Q: The target is dihydrofolate reductase from Lactobacillaceae: MLSYVWAEDEKGAIGYQGRLPWHLPADLAHFKAKTMGHPMLMGRKTFESLPGLLPGRQHVVLSTRKLDLPAGVLQLKSEEEVSAWLKEQAGEVCVIGGSSLFALLADQVDKLEVTRIKGIFSADTYMPNLDWAAFALVKSEAHRADGKNKYDYVFETYLRKK

The starting nanobody, numbered sequentially along its chain, is: QVQLQESGGGLVQAGGSLRLSCAASGRTISSYNMGWYRQAPGKERELVATISWYGKTNYADSVRGRFTIARDNAKNTVYLQMNSLNPEDTAVYYCNALRKGIYAPGEENYWGQGTQVTVSS

A: Every structure and binding effect discussed here is a computed prediction, not a measurement.

Q: What does A104Y, in the binder's CDR3, do?

A: It makes predicted binding much weaker. A104 rests against target P51, and with tyrosine there the nanobody has no reliable placement. The large ring may be hard to accommodate in this loop as it stands. The starting design remains the current lead.

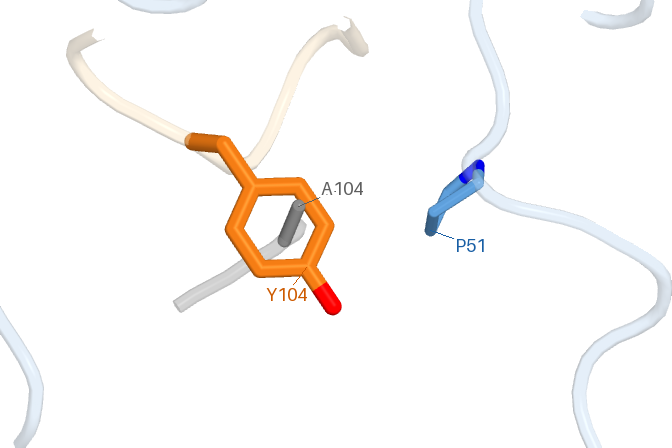
A104Y beside target P51, with the old side chain in gray, the new one in orange and target residues in blue. These views use one predicted model apiece and draw its polar contacts as dashes; the description keeps to bonds found in a majority of the models.

Q: And Y103G, one position earlier?

A: Predicted binding is far weaker. Y103 lies against target L20, L28 and F31, a hydrophobic patch suited to an aromatic ring. Glycine has no side chain to cover it, which probably explains why the variant finds no convincing fit.

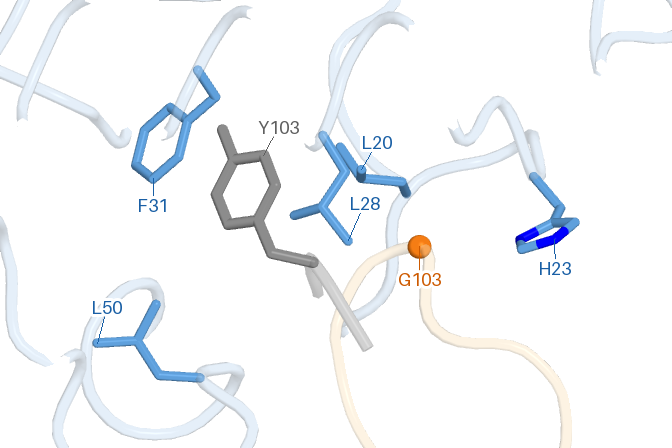
Y103G with target L20, H23, L28, F31 and L50.

Q: How does W53F fare in CDR2?

A: It greatly weakens predicted binding. W53 sits among target F47, L50, G52 and L53 and hydrogen-bonds to the L50 backbone. Phenylalanine is smaller and lacks the indole NH, and either loss could account for the uncertain pose that results.

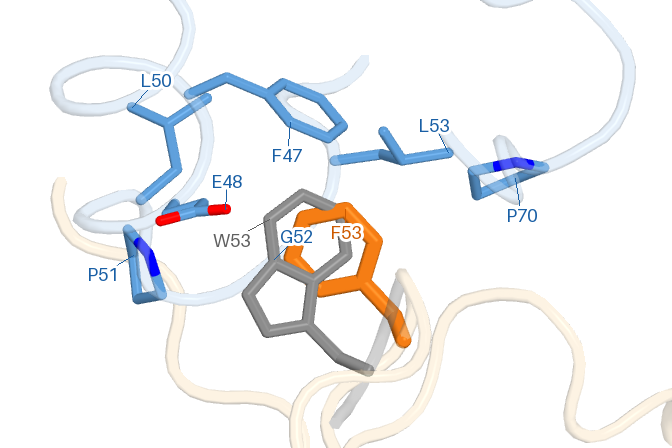
W53F with nearby target residues, including F47, L50, G52 and L53.

Q: What about its neighbour, with Y54E?

A: Predicted binding is again much weaker. Binder Y54 leans on target F47, E48 and P70, whereas the glutamate variant cannot be placed with confidence. The change removes a ring and may also bring a negative charge close to E48.

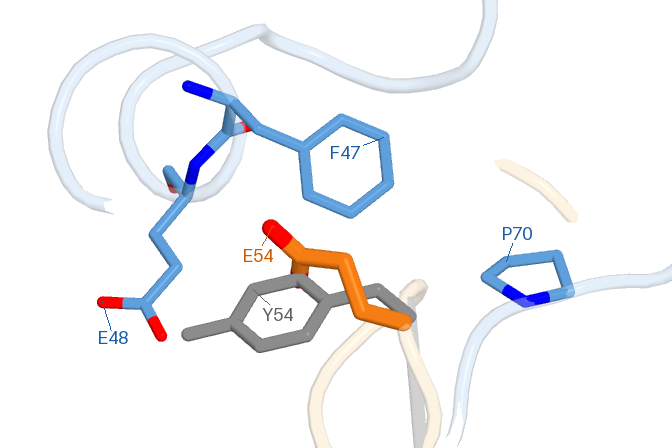
Y54E laid onto the earlier design's pose, with target F47, E48 and P70.

Q: What happens with the uncharged counterpart, Y54Q?

A: This also gives far weaker predicted binding. No dependable pose emerges to replace the tyrosine's contacts with target F47, E48 and P70. Since glutamine is neutral, the missing ring looks a better explanation for both results than charge alone.

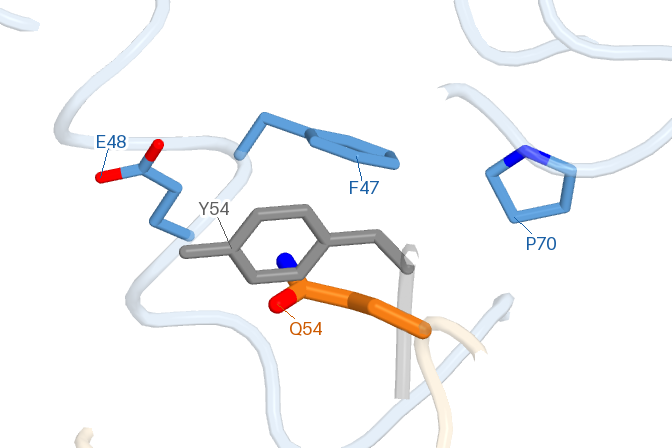
Y54Q beside target F47, E48 and P70.

Q: Back in CDR3, what does P105R do?

A: Predicted binding becomes much weaker. P105 only grazes target H23 and L28, yet arginine leaves the whole placement in doubt. Such light contacts explain little, though arginine's length or positive charge may suit this spot poorly.

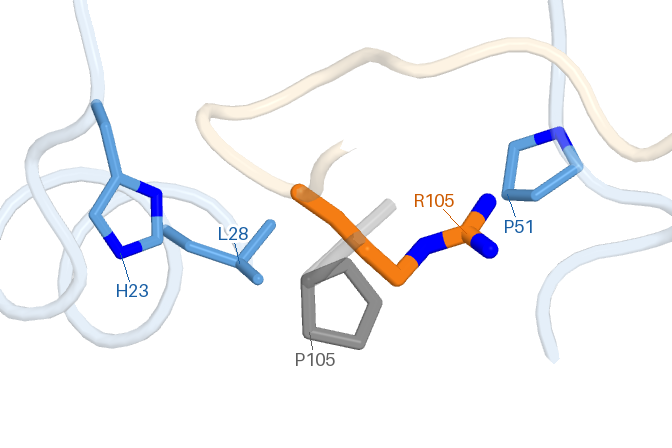
P105R with target H23, L28 and P51.

Q: How does Y54T turn out?

A: It too is predicted to bind far more weakly. Threonine is short and branched, probably unable to span target F47, E48 and P70 as tyrosine does, and the modelled complex is unreliable. All three replacements point toward a need for a broad ring here.

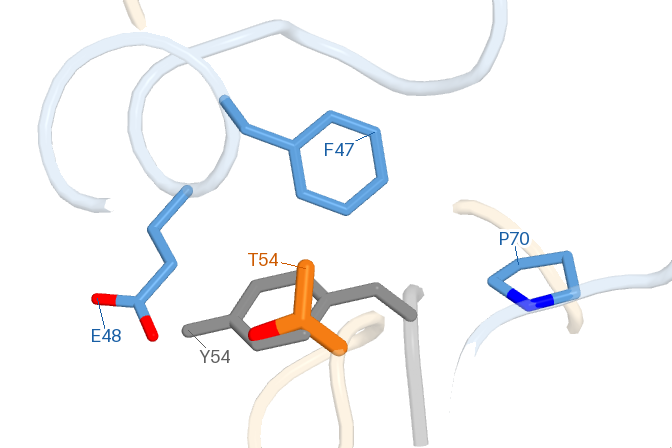
Y54T next to target F47, E48 and P70.

Q: What is the effect of I102V in CDR3?

A: Much weaker predicted binding follows. I102 contacts target R19, L20, S49 and L50, and its backbone hydrogen-bonds to that of S49. Valine is just one carbon smaller, but the variant has no clear binding position, which suggests that reach matters here.

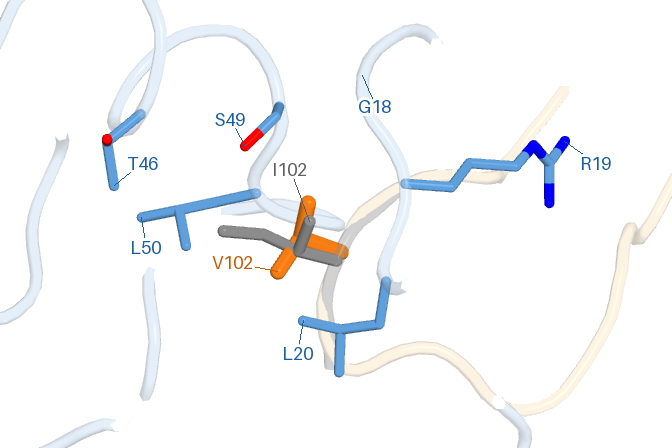
I102V with surrounding target residues, including R19, L20, S49 and L50.

Q: And A104L?

A: Predicted binding is weaker. Leucine meets target P51 as alanine does, while binder Y103 gains packing against target L50 and binder P105 against target H23. These added contacts do not explain the decline. The starting design is still the current lead.

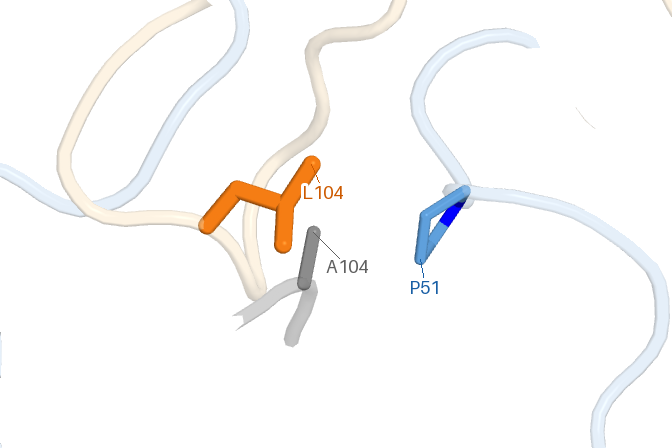
A104L beside target P51.

Q: What does the trial of Y103L show?

A: Predicted binding is far weaker. Leucine is hydrophobic, like the target L20, L28 and F31 that the tyrosine touches, but it yields no trustworthy pose. A greasy side chain alone is apparently not enough for this patch.

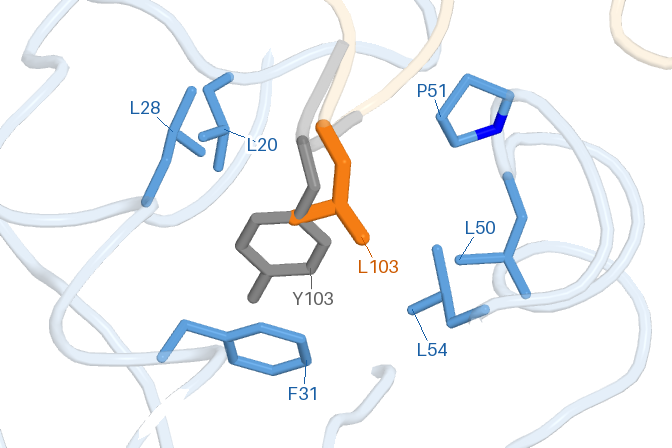
Y103L with nearby target residues, including L20, L28 and F31.

Q: How about P105E?

A: Predicted binding is stronger. Where proline only brushes target H23 and L28, glutamate settles against L28, presumably through the carbon portion of its side chain. The contrast with arginine suggests that size or charge matters, although no salt bridge appears. The P105E design becomes the current lead.

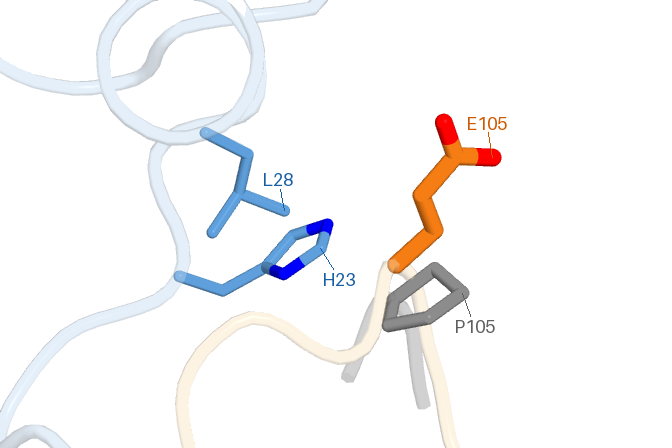
P105E with target H23 and L28.

Q: On that design, what does I102R do?

A: It strengthens predicted binding. Arginine keeps isoleucine's packing with target L20 and S49 and the backbone hydrogen bond to S49. It gives up packing with target R19 and L50 but hydrogen-bonds to the backbone of target I14, while binder Y103 picks up L50. A long side chain with a donor at its tip seems to reach a partner unavailable to isoleucine or valine. The current lead now carries I102R and P105E.

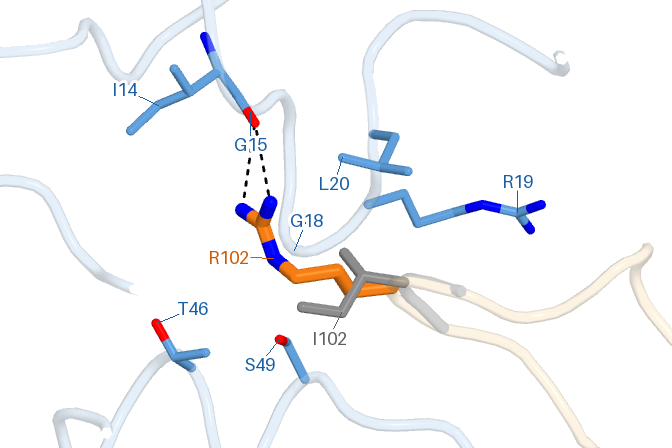
I102R with surrounding target residues, including I14, R19, L20 and S49.

Q: What comes of K100S, also in CDR3?

A: Predicted binding is essentially unchanged. K100 skims target R19, S49, L50 and P51. Serine instead hydrogen-bonds to R19, and binder W53 gains contact with target P51. The new bond may do little more than replace bonds to water. The current lead keeps K100.

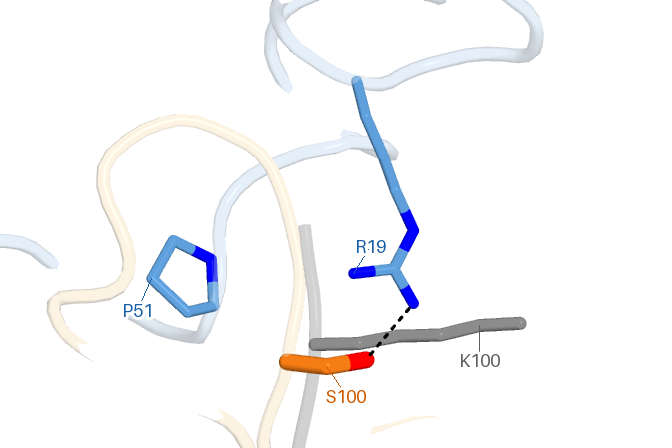
K100S with target R19 and P51.

Q: What does A104Y do when made on the current lead?

A: Here predicted binding is stronger. Tyrosine lies against target P51, as alanine does, and binder E105 gains packing with target H23 and P25. Aromatic rings often pair well with proline, but the same change is strongly unfavorable in the starting design. P105E, I102R or both may let the loop accommodate the ring; the trials do not separate them. A104Y joins the current lead.

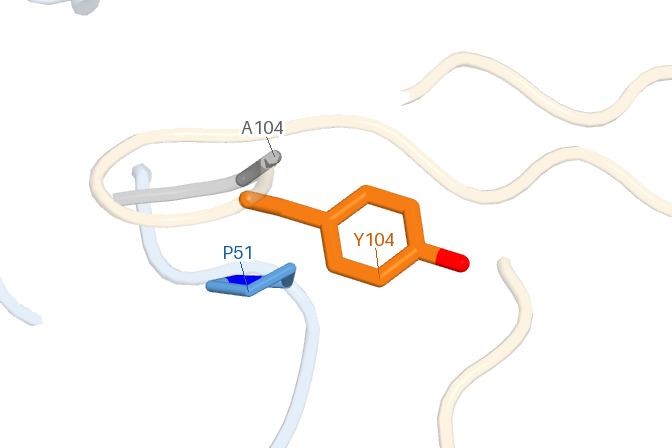
A104Y shown with target P51.

Q: And Y103F on that design?

A: It leaves predicted binding much weaker. Y103 now contacts target L20, L28, F31 and L50, and removing just its hydroxyl makes the placement uncertain. The hydroxyl therefore seems important, but it has no modelled hydrogen bond to the target, so the contacts do not say why. The current lead keeps Y103.

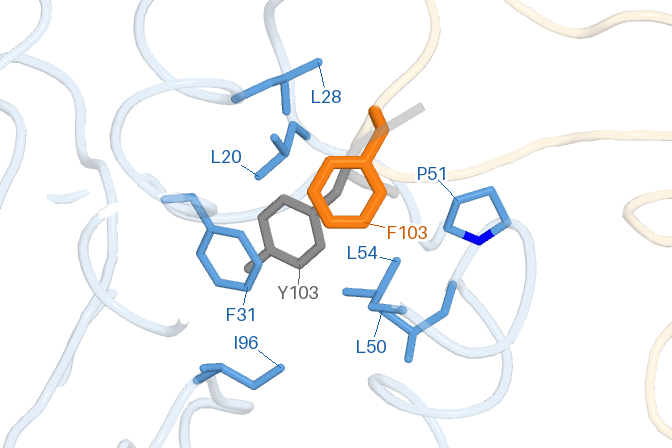
Y103F with nearby target residues, including L20, L28, F31 and L50.

Q: Which design is best overall?

A: The one combining I102R, A104Y and P105E. Its predicted binding is much stronger than the starting design's, and its interface is modelled with confidence.

Its sequence is: QVQLQESGGGLVQAGGSLRLSCAASGRTISSYNMGWYRQAPGKERELVATISWYGKTNYADSVRGRFTIARDNAKNTVYLQMNSLNPEDTAVYYCNALRKGRYYEGEENYWGQGTQVTVSS

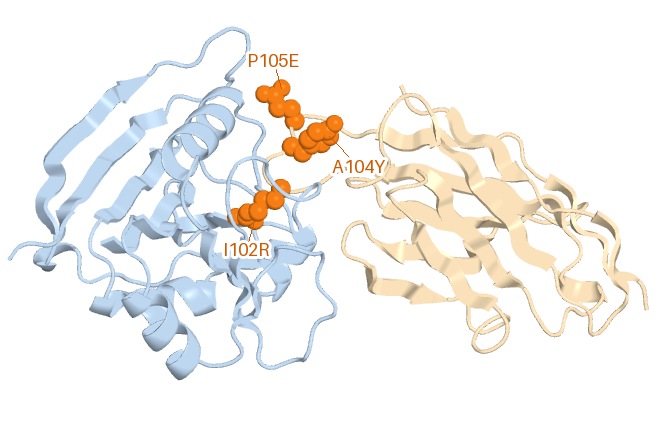
The whole final complex, with the target pale blue, the binder pale orange and the changed side chains R102, Y104 and E105 as orange spheres.

Q: What does this target want from a binder?

A: The predictions favor aromatic contacts from two binder loops. In CDR2, W53 packs along the target's F47 to L53 stretch and hydrogen-bonds to the L50 backbone, while Y54 covers target F47, E48 and P70. In CDR3, Y103 occupies the hydrophobic patch of target L20, L28, F31 and L50.

Around these, the predictions favor arginine at binder position 102, reaching the target's I14 backbone while keeping the backbone bond to S49, and glutamate at 105, against target H23, P25 and L28. With both present, tyrosine is preferred to alanine at 104, over target P51. Binder R99 hydrogen-bonds to the P51 backbone, and binder K56 lies near the like-charged target R44, but neither position is tested. Binder position 100 accepts lysine or serine about equally.

The predictions argue against shrinking binder W53, Y54 or Y103, even to phenylalanine at 53 or 103. They also disfavor valine at 102, arginine at 105, and leucine or tyrosine at 104 in the otherwise unchanged starting loop.